# Designing a minibinder against Magnetococcales thymidylate kinase

Target sequence: MIPAPATKVTEGCKKGRFITLEGGEGVGKSTQGRLLAAELANRHGVEVVLTREPGGCPLAEKIRELVVTGPPGGLGARAELLLMLAARAEHWRERIRPALDRGAWVVCDRFHDSTLAYQGYGRGLDLDWIRQLGQFVLEGEKPDLTLLLMLPVTTGLERATSGRGTPRGLRFEQESLAFHQRIVAGFATMAEREPERFRVIEATGSVTEVFSRISRVVHDRFWSD

Starting binder, 63 residues: MSKKELKKKISVSFFFDDPEEFEEFYKELGFSDEEIKELLKEEIEELKENGYDAEEWEEYLKR

The two are predicted to dock like this:
Amino acid sequence: MIPAPATKVTEGCKKGRFITLEGGEGVGKSTQGRLLAAELANRHGVEVVLTREPGGCPLAEKIRELVVTGPPGGLGARAELLLMLAARAEHWRERIRPALDRGAWVVCDRFHDSTLAYQGYGRGLDLDWIRQLGQFVLEGEKPDLTLLLMLPVTTGLERATSGRGTPRGLRFEQESLAFHQRIVAGFATMAEREPERFRVIEATGSVTEVFSRISRVVHDRFWSD
Amino acid sequence: MSKKELKKKISVSFFFDDPEEFEEFYKELGFSDEEIKELLKEEIEELKENGYDAEEWEEYLKR
């Protein structure tokens, strides 16, 4: 007895796809996120929500201000973690989950992998605990695709601190080189552990060159066999 | 896709920190100056309804 052919309908049960962009400072996530959202809507005709973390909804944006501003050490690591997770819980509830449930795609600049990278590898907090908290906050869901943009740490930091797109000395940008090296190594380790979800994107070259790599990866993942 | 359909297909959820980037994004998508002014007004209203300072965005709209 052959089961009923529900592959098209089953695939459509969650029509929206959740794509995150990750990476250290200065790798171009915001620019590439904008370009990806435009391409998805214009070329592929899907509804897209373009958002970011920490933040992305009214309450989460207030939490963002607490976490990303001020001097290093002005916020304890455990409090930092809990604020990131609280912001994520509200962002998930208010914007991301409703969008995905209606079949919209979500393009999000930073997500839970950033918390593993920054609070886990960077601050030294327990990775398994952070993963469990992520499952709780996200009700067991995870991104369909995570685009990890990679540059040498020093190149990314130089872009972040000299660019007009990030003129303020944000708290994380003020951390030591060693901190940022742990974060970039942490992202690489995460990508190795989940090769089905992560795609590593070389972030060298022009904006257009990087976007062509992203576009190819996204197209191959969702519109090819 | 027409610009009307594209407007229905993209929403921005607090992605942009400043109004110049917001405007540039929609210009690259082919929106008119008048359409972008309406989108800026909607963004300003959302900021104010949620208790945020929209002064920078309001100043930008005046130009």
């Amino acid at each position: 007895m052959i089961p009923a052919p529900a592959t098209k309908v089953t695939e459509g049960c969650k029509k929206g796809r959740f794509i995150t962009l990750e990476g250290g400072e200065g790798v171009g996530k915001s620019t590439q996120g904008r370009l990806l959202a435009a391409e998805l809507a214009n070329r592929h005709g899907v509804e897209v929500v373009l958002t970011r973390e920490p933040g992305g909804c009214p309450l989460a944006e207030k939490i963002r201000e607490l976490v990303v501003t001020g001097p290093p050490g002005g916020l304890g690591a455990r409090a930092e973690l809990l604020l990131m997770l609280a912001a994520r819980a509200e962002h998930w509830r208010e914007r991301i989950r409703p969008a995905l449930d209606r079949g919209a795609w979500v393009v999000c600049d930073r997500f839970h992998d950033s918390t593993l990278a920054y609070q886990g590898y960077g601050r030294g907090l327990d990775l398994d605990w952070i993963r469990q908290l992520g499952q709780f906050v996200l009700e067991g869901e995870k991104p369909d695709l995570t685009l990890l943009l990679m540059l040498p740490v020093t190149t990314g930091l130089e872009r972040a601190t000299s660019g007009r797109g990030t003129p303020r000395g944000l708290r994380f940008e003020q951390e030591s080189l060693a901190f940022h090296q742990r974060i970039v190594a942490g992202f690489a380790t995460m990508a190795e552990r989940e090769p089905e979800r992560f795609r590593v994107i070389e972030a060298t070259g022009s904006v257009t060159e990087v976007f062509s790599r992203i576009s190819r990866v996204v197209h191959d993942r969702f519109w090819s066999d | 896709m027409s610009k009307k359909e594209l407007k229905k297909k993209i929403s921005v959820s607090f992605f942009f920190d400043d109004p110049e980037e917001f405007e540039e994004f929609y210009k690259e998508l082919g929106f008119s100056d008048e359409e972008i002014k309406e989108l800026l007004k909607e963004e300003i209203e959302e900021l104010k309804e949620n208790g945020y300072d929209a002064e920078e965005w309001e100043e930008y709209l005046k130009r």

The site on this thymidylate kinase centres on a strand running from Val48 to Arg52. On one side lies a target helix bearing Ser30, Arg34, Ala38, Ala41 and Asn42. On the other are the target's Gly56, Cys57, Pro58, Glu61, Lys62 and Arg95.

All structures and shifts in binding described here come from computation, not experiment. Each variant is made from and compared with the template, the best design so far. Substitutions always refer to the binder.

## The central strand and its flanks

What happens when p.Ser13Asp and p.Phe15Glu put two acids in the binder loop that follows the strand?

Prediction: The variant ranks worse. Binder Phe15 lies against target Ser30, Arg34, Leu50, Thr51 and Asp109, whereas glutamate only touches Leu50 and forms a salt bridge with Arg34. Binder Asp13 loses serine's hydrogen bonds to target Leu50, Thr51 and Gly56. The new charge pair probably cannot repay these losses, though either substitution could be responsible.

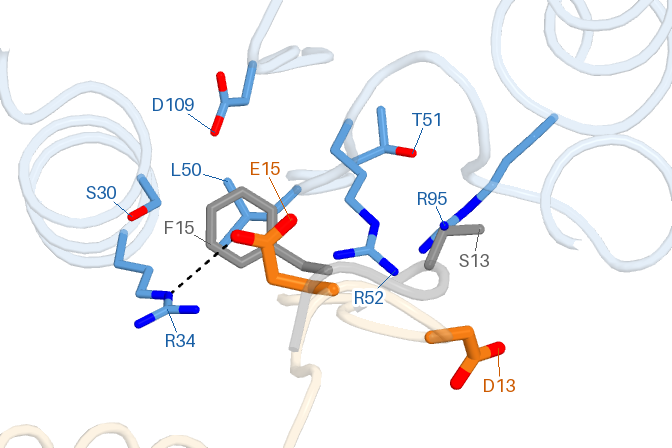
Substitutions p.Phe15Glu and p.Ser13Asp, with old side chains gray, new ones orange, and target residues including Arg34, Leu50 and Arg95 blue. Here and below, any dashes link polar atoms that lie close in one sampled model; a bond that most other predictions lack is treated as absent in the text.

How does the binder fare with p.Phe16Gln, p.Leu29Tyr and p.Asn50Tyr?

Prediction: It ranks far worse. The original residues rest against target Arg34, Ala38 and Pro58, respectively. The variant cannot be placed reliably on the target, so there are no new contacts to explain the drop.

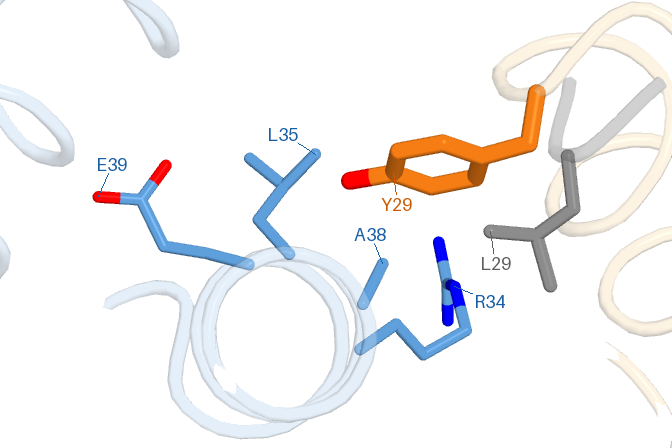
Substitution p.Leu29Tyr with target Arg34, Leu35, Ala38 and Glu39.

What do p.Lys9Arg and p.Glu46Gln do in the first and third helices?

Prediction: Binding is expected to stay about the same, and the template is retained. Like lysine, binder Arg9 hydrogen-bonds to the backbone of target Gly45 and Val48. Binder Gln46 gives up a salt bridge to target Arg95, suggesting that this pair is dispensable, perhaps because binder Ser11 now bonds to that arginine.

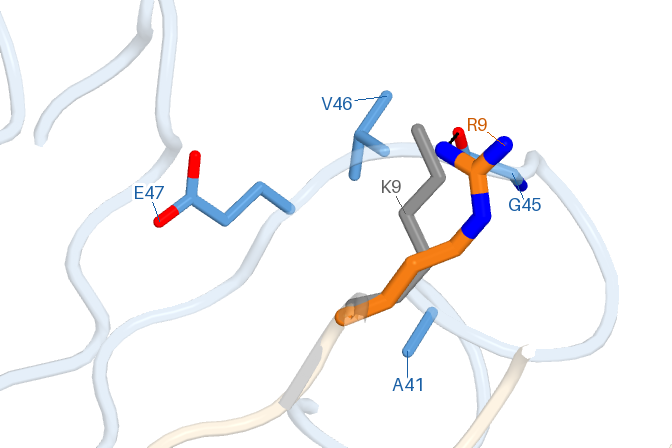
Substitution p.Lys9Arg beside target Gly45, Val46 and Glu47.

## The Pro58 patch and the opposite helix

What follows when p.Tyr52Phe removes a hydroxyl from a binder loop?

Prediction: This is expected to help, and the variant becomes the template. The ring still lies against target Pro58, Glu61 and Lys62, although its hydrogen bonds to the Pro58 and Lys62 backbone are gone. Those bonds may not have repaid the cost of taking the hydroxyl out of water. Strand contacts also shift from binder Ser13 toward Ser11 and Val12, but the previous variant shows that shift without benefit.

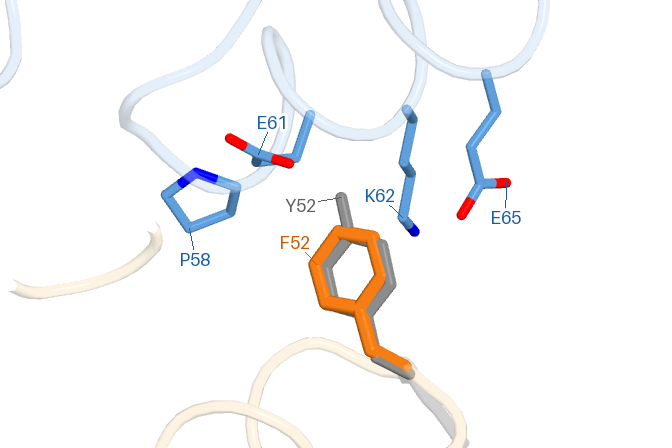
Substitution p.Tyr52Phe beside target Pro58, Glu61 and Lys62.

What is the effect of p.Ile10Thr, p.Phe25Tyr and p.Phe52Asp together?

Prediction: They are expected to hurt. Binder Tyr25, in the second helix, adds contacts with target Ala37, Ala38 and Leu50. However, binder Thr10 only grazes target Ala41, where isoleucine had packed, and binder Asp52 loses hold of the Pro58 patch. Lost nonpolar contact and an acid near target Glu61 are both plausible causes.

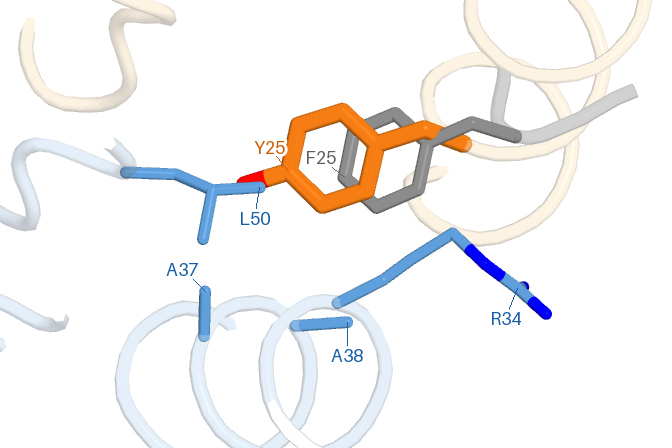
Substitution p.Phe25Tyr with target Arg34, Ala37, Ala38 and Leu50.

Where do p.Lys9Met and p.Phe15Leu leave the design?

Prediction: It ranks worse. Binder Met9 keeps the backbone pairing with target Val48 but lacks the amine that bonded to Gly45. Binder Leu15 still meets target Leu50, Thr51 and Arg52, yet no longer reaches Ser30. Either loss could matter.

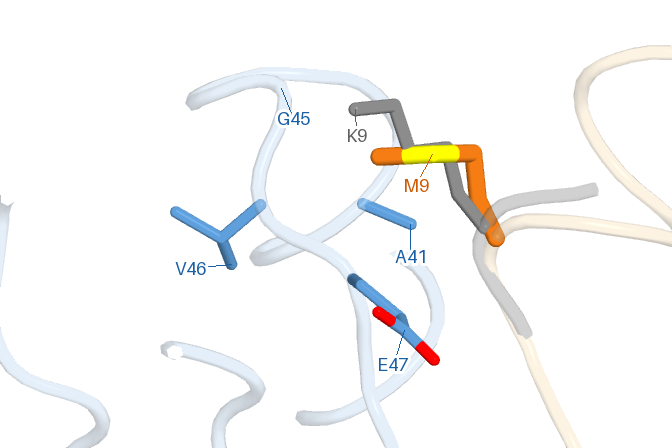
Substitution p.Lys9Met beside target Gly45, Val46 and Glu47.

What comes of exchanging two rings through p.Phe25Pro and p.Phe52Leu?

Prediction: The pair is predicted to diminish binding sharply. Binder Leu52 keeps target Glu61 and Lys62 but loses Pro58, while binder Pro25 still touches target Arg34. These modest changes hardly explain so large a drop. Proline, which cannot donate a backbone hydrogen bond, may destabilize the binder's second helix.

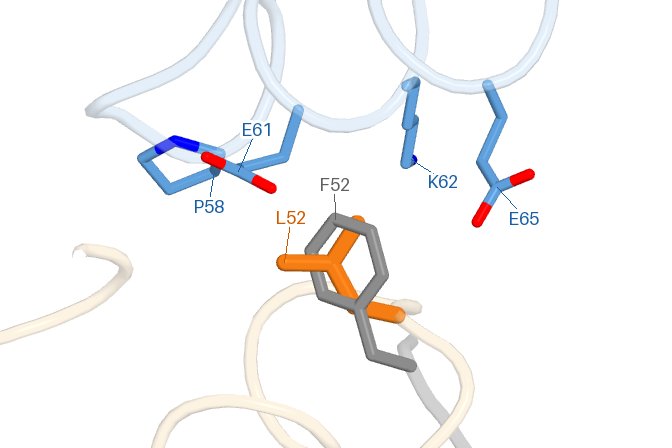
Substitution p.Phe52Leu with target Pro58, Glu61 and Lys62.

## The binder loop along the strand

How do p.Leu6Phe and p.Phe15Ser compare with the template?

Prediction: The variant ranks far worse. In the first helix, binder Phe6 meets target Ala41 and Asn42 just as leucine does. Binder Ser15 gains hydrogen bonds to target Arg34, Leu50 and Thr51, but gives up the ring's packing against Ser30, Thr51 and Arg52. The missing ring is the likelier cause, though it is not tested alone.

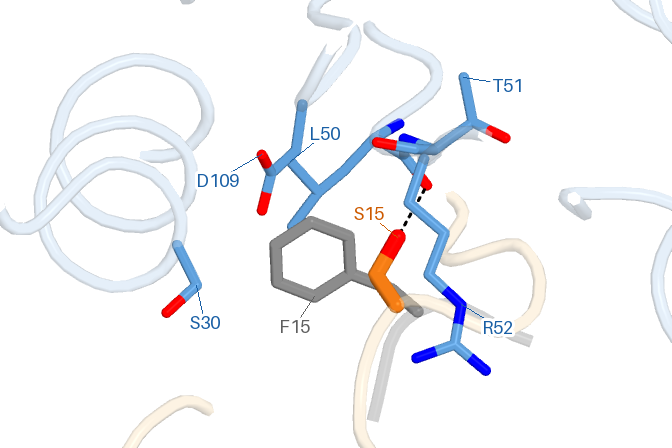
Substitution p.Phe15Ser among target Ser30, Leu50, Thr51 and Arg52.

What does p.Ser11Ala do on its own?

Prediction: It is expected to hurt. Alanine preserves the backbone hydrogen bonds to target Val48 and Leu50 and the contact with Val49. Only the hydrogen bond to target Arg95 disappears, which suggests that the serine hydroxyl is a useful partner for that charged side chain.

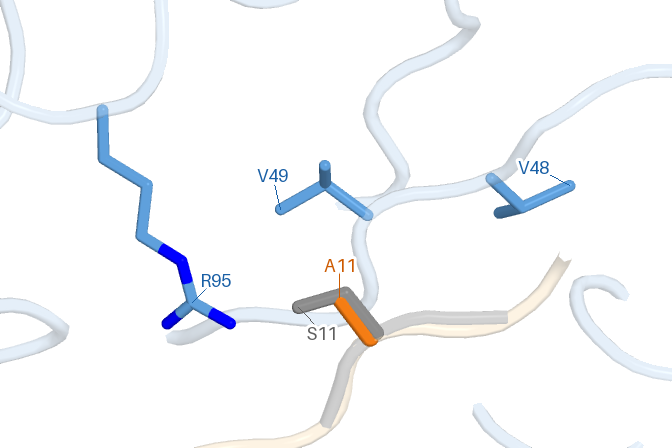
Substitution p.Ser11Ala with target Val48, Val49 and Arg95.

What happens with three loop substitutions, p.Ser13Asn, p.Phe14Tyr and p.Asp18Thr?

Prediction: Together they are predicted to boost binding, and all three enter the template. Binder Asn13 keeps a backbone bond to target Arg95. Binder Tyr14, like phenylalanine, covers target Gly56, Cys57, Pro58 and Glu61 and bonds through its backbone to Arg52. Binder position 18 makes no lasting contact before or after. The unchanged contacts neither explain the gain nor single out a substitution.

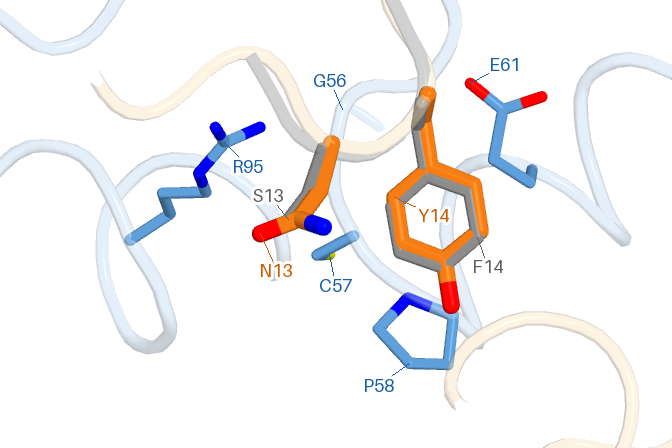
Substitutions p.Phe14Tyr and p.Ser13Asn with target Gly56, Cys57, Pro58, Glu61 and Arg95.

## Along the target's Arg34 helix

How does the design respond to p.Glu28Pro in its second helix?

Prediction: It ranks about the same, and the substitution is not kept. Binder Glu28's salt bridge to target Arg34 is lost, while binder Phe15 gains contact with that arginine and a backbone bond to target Arg52. The bridge may be worth little, or the new contacts may offset its loss.

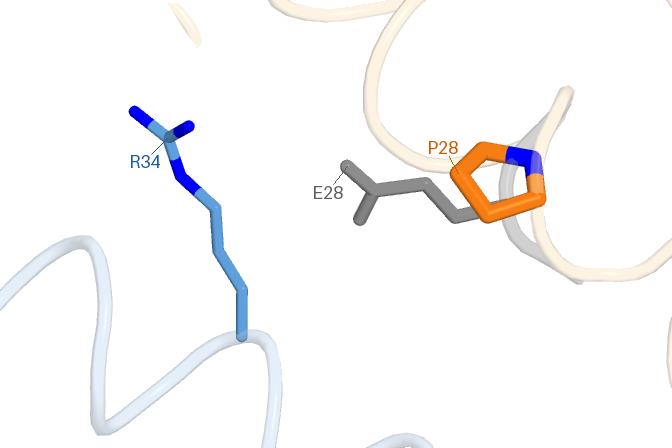
Substitution p.Glu28Pro with target Arg34.

What about shortening two side chains with p.Met1Thr and p.Leu29Gly?

Prediction: This variant ranks worse. Binder Met1 only brushes target Ala41 and Gly45, and binder Leu29 rests on target Ala38. Neither replacement holds a contact. Glycine may also loosen the second helix, and a new salt bridge from binder Asp17 to target Arg168 apparently does not compensate.

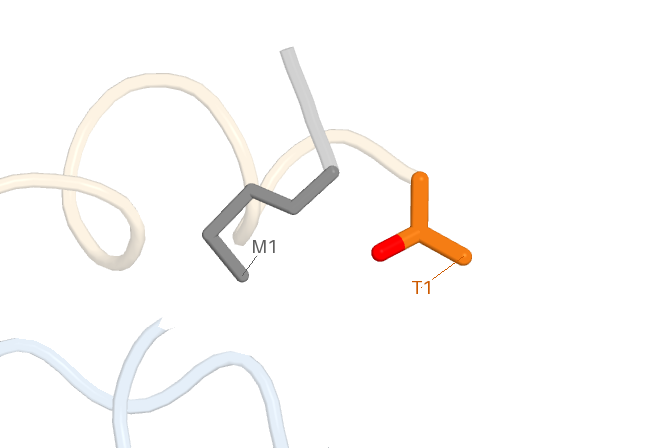
Substitution p.Met1Thr, with the old binder overlaid on the new pose and no target residue near enough to draw.

## Around the target's Leu50 and Glu61

What does the larger ring of p.Phe15Trp bring?

Prediction: It is predicted to diminish binding. Tryptophan keeps phenylalanine's contacts with target Ser30, Leu50, Thr51 and Arg52 and adds Gly33, Arg34 and Asp109. The contacts alone do not explain the result, but the bulkier ring may fit less comfortably even as it touches more.

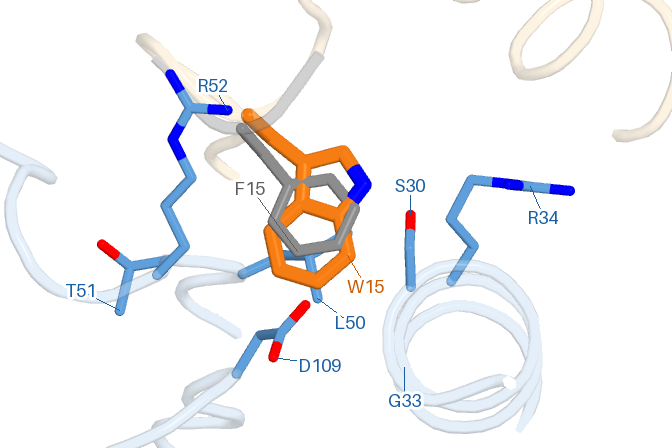
Substitution p.Phe15Trp among target Ser30, Gly33, Arg34, Leu50, Thr51, Arg52 and Asp109.

How does the combination of p.Phe15Ala, p.Phe25Leu and p.Phe52Tyr fare?

Prediction: It is expected to hurt greatly. Binder Ala15 reaches only target Leu50. Binder Leu25 keeps target Arg34 and adds Ala38, while binder Tyr52 regains a hydrogen bond to the target's Pro58 backbone. Binder Glu28 also loses its salt bridge. Earlier variants cast suspicion on both the missing ring at 15 and the restored hydroxyl at 52, but their shares cannot be separated.

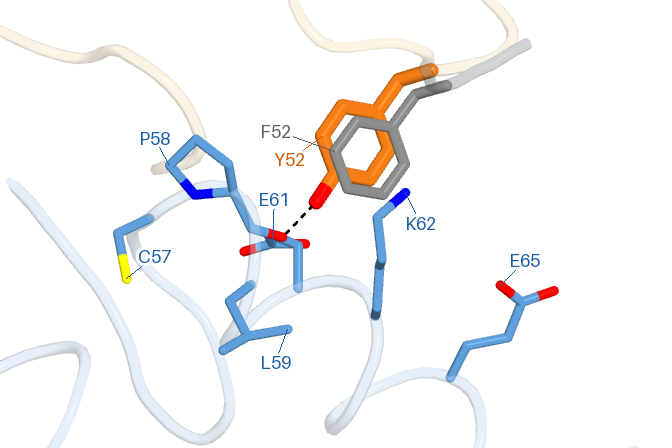
Substitution p.Phe52Tyr near target Pro58, Glu61 and Lys62.

What results from p.Lys3Pro with p.Phe52Val?

Prediction: The variant ranks better and becomes the template. Binder position 3 has no stable target contact either way, and it lies at the start of the first helix, where proline is often tolerated. Binder Val52 touches only target Glu61, giving up Pro58 and Lys62. Elsewhere, the backbones of binder Met1 and Phe15 gain hydrogen bonds to target Asn42 and Arg52, respectively. The binder may settle more favorably, but neither substitution can be credited alone.

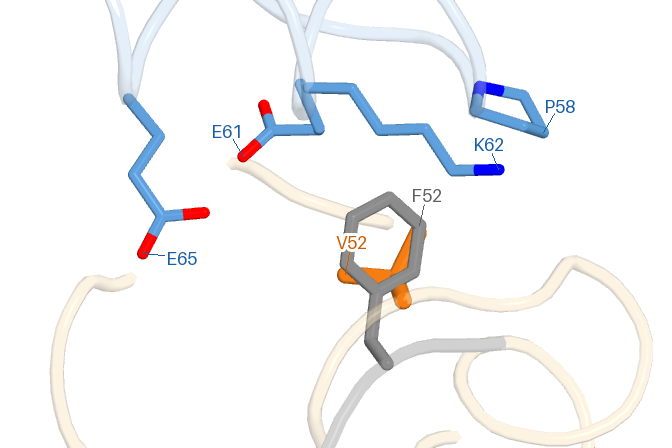
Substitution p.Phe52Val with target Pro58, Glu61 and Lys62.

## The whole interface

The best design carries p.Lys3Pro, p.Ser13Asn, p.Phe14Tyr, p.Asp18Thr and p.Tyr52Val. It ranks far better than the start, and its interface is predicted with confidence.

Final sequence: MSPKELKKKISVNYFFDTPEEFEEFYKELGFSDEEIKELLKEEIEELKENGVDAEEWEEYLKR

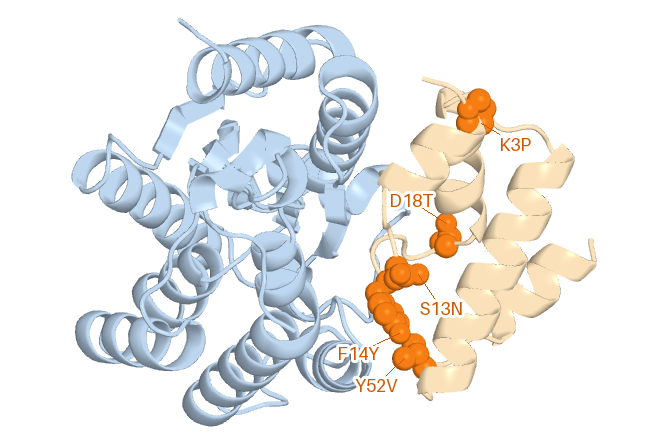
The final complex, with the target pale blue, the binder pale orange and side chains that differ from the start as orange spheres.

The predictions favor a binder loop that pairs with the backbone of the target strand and holds on to either side. At binder position 11 they favor serine, whose hydroxyl reaches target Arg95. At binder position 15 they favor phenylalanine against target Ser30, Leu50, Thr51 and Arg52: tryptophan ranks worse, as does every combination containing a smaller or polar replacement. The best design also keeps an aromatic ring at binder position 14, over target Gly56, Cys57 and Pro58.

Around this core, binder Leu6, Ile10, Phe16 and Phe25 lay nonpolar side chains on the target helix, and binder Lys9 bonds to target Gly45, though none is tested alone. At binder position 52, the predictions favor a nonpolar residue, either phenylalanine or valine accompanied by binder Pro3.

Judging from combined substitutions, they disfavor acids at binder positions 13, 15 and 52, proline at 25 and glycine at 29. Proline is tolerated at binder positions 3 and 28, so its location seems to matter. Extra contacts, hydrogen bonds or salt bridges do not by themselves improve predicted binding.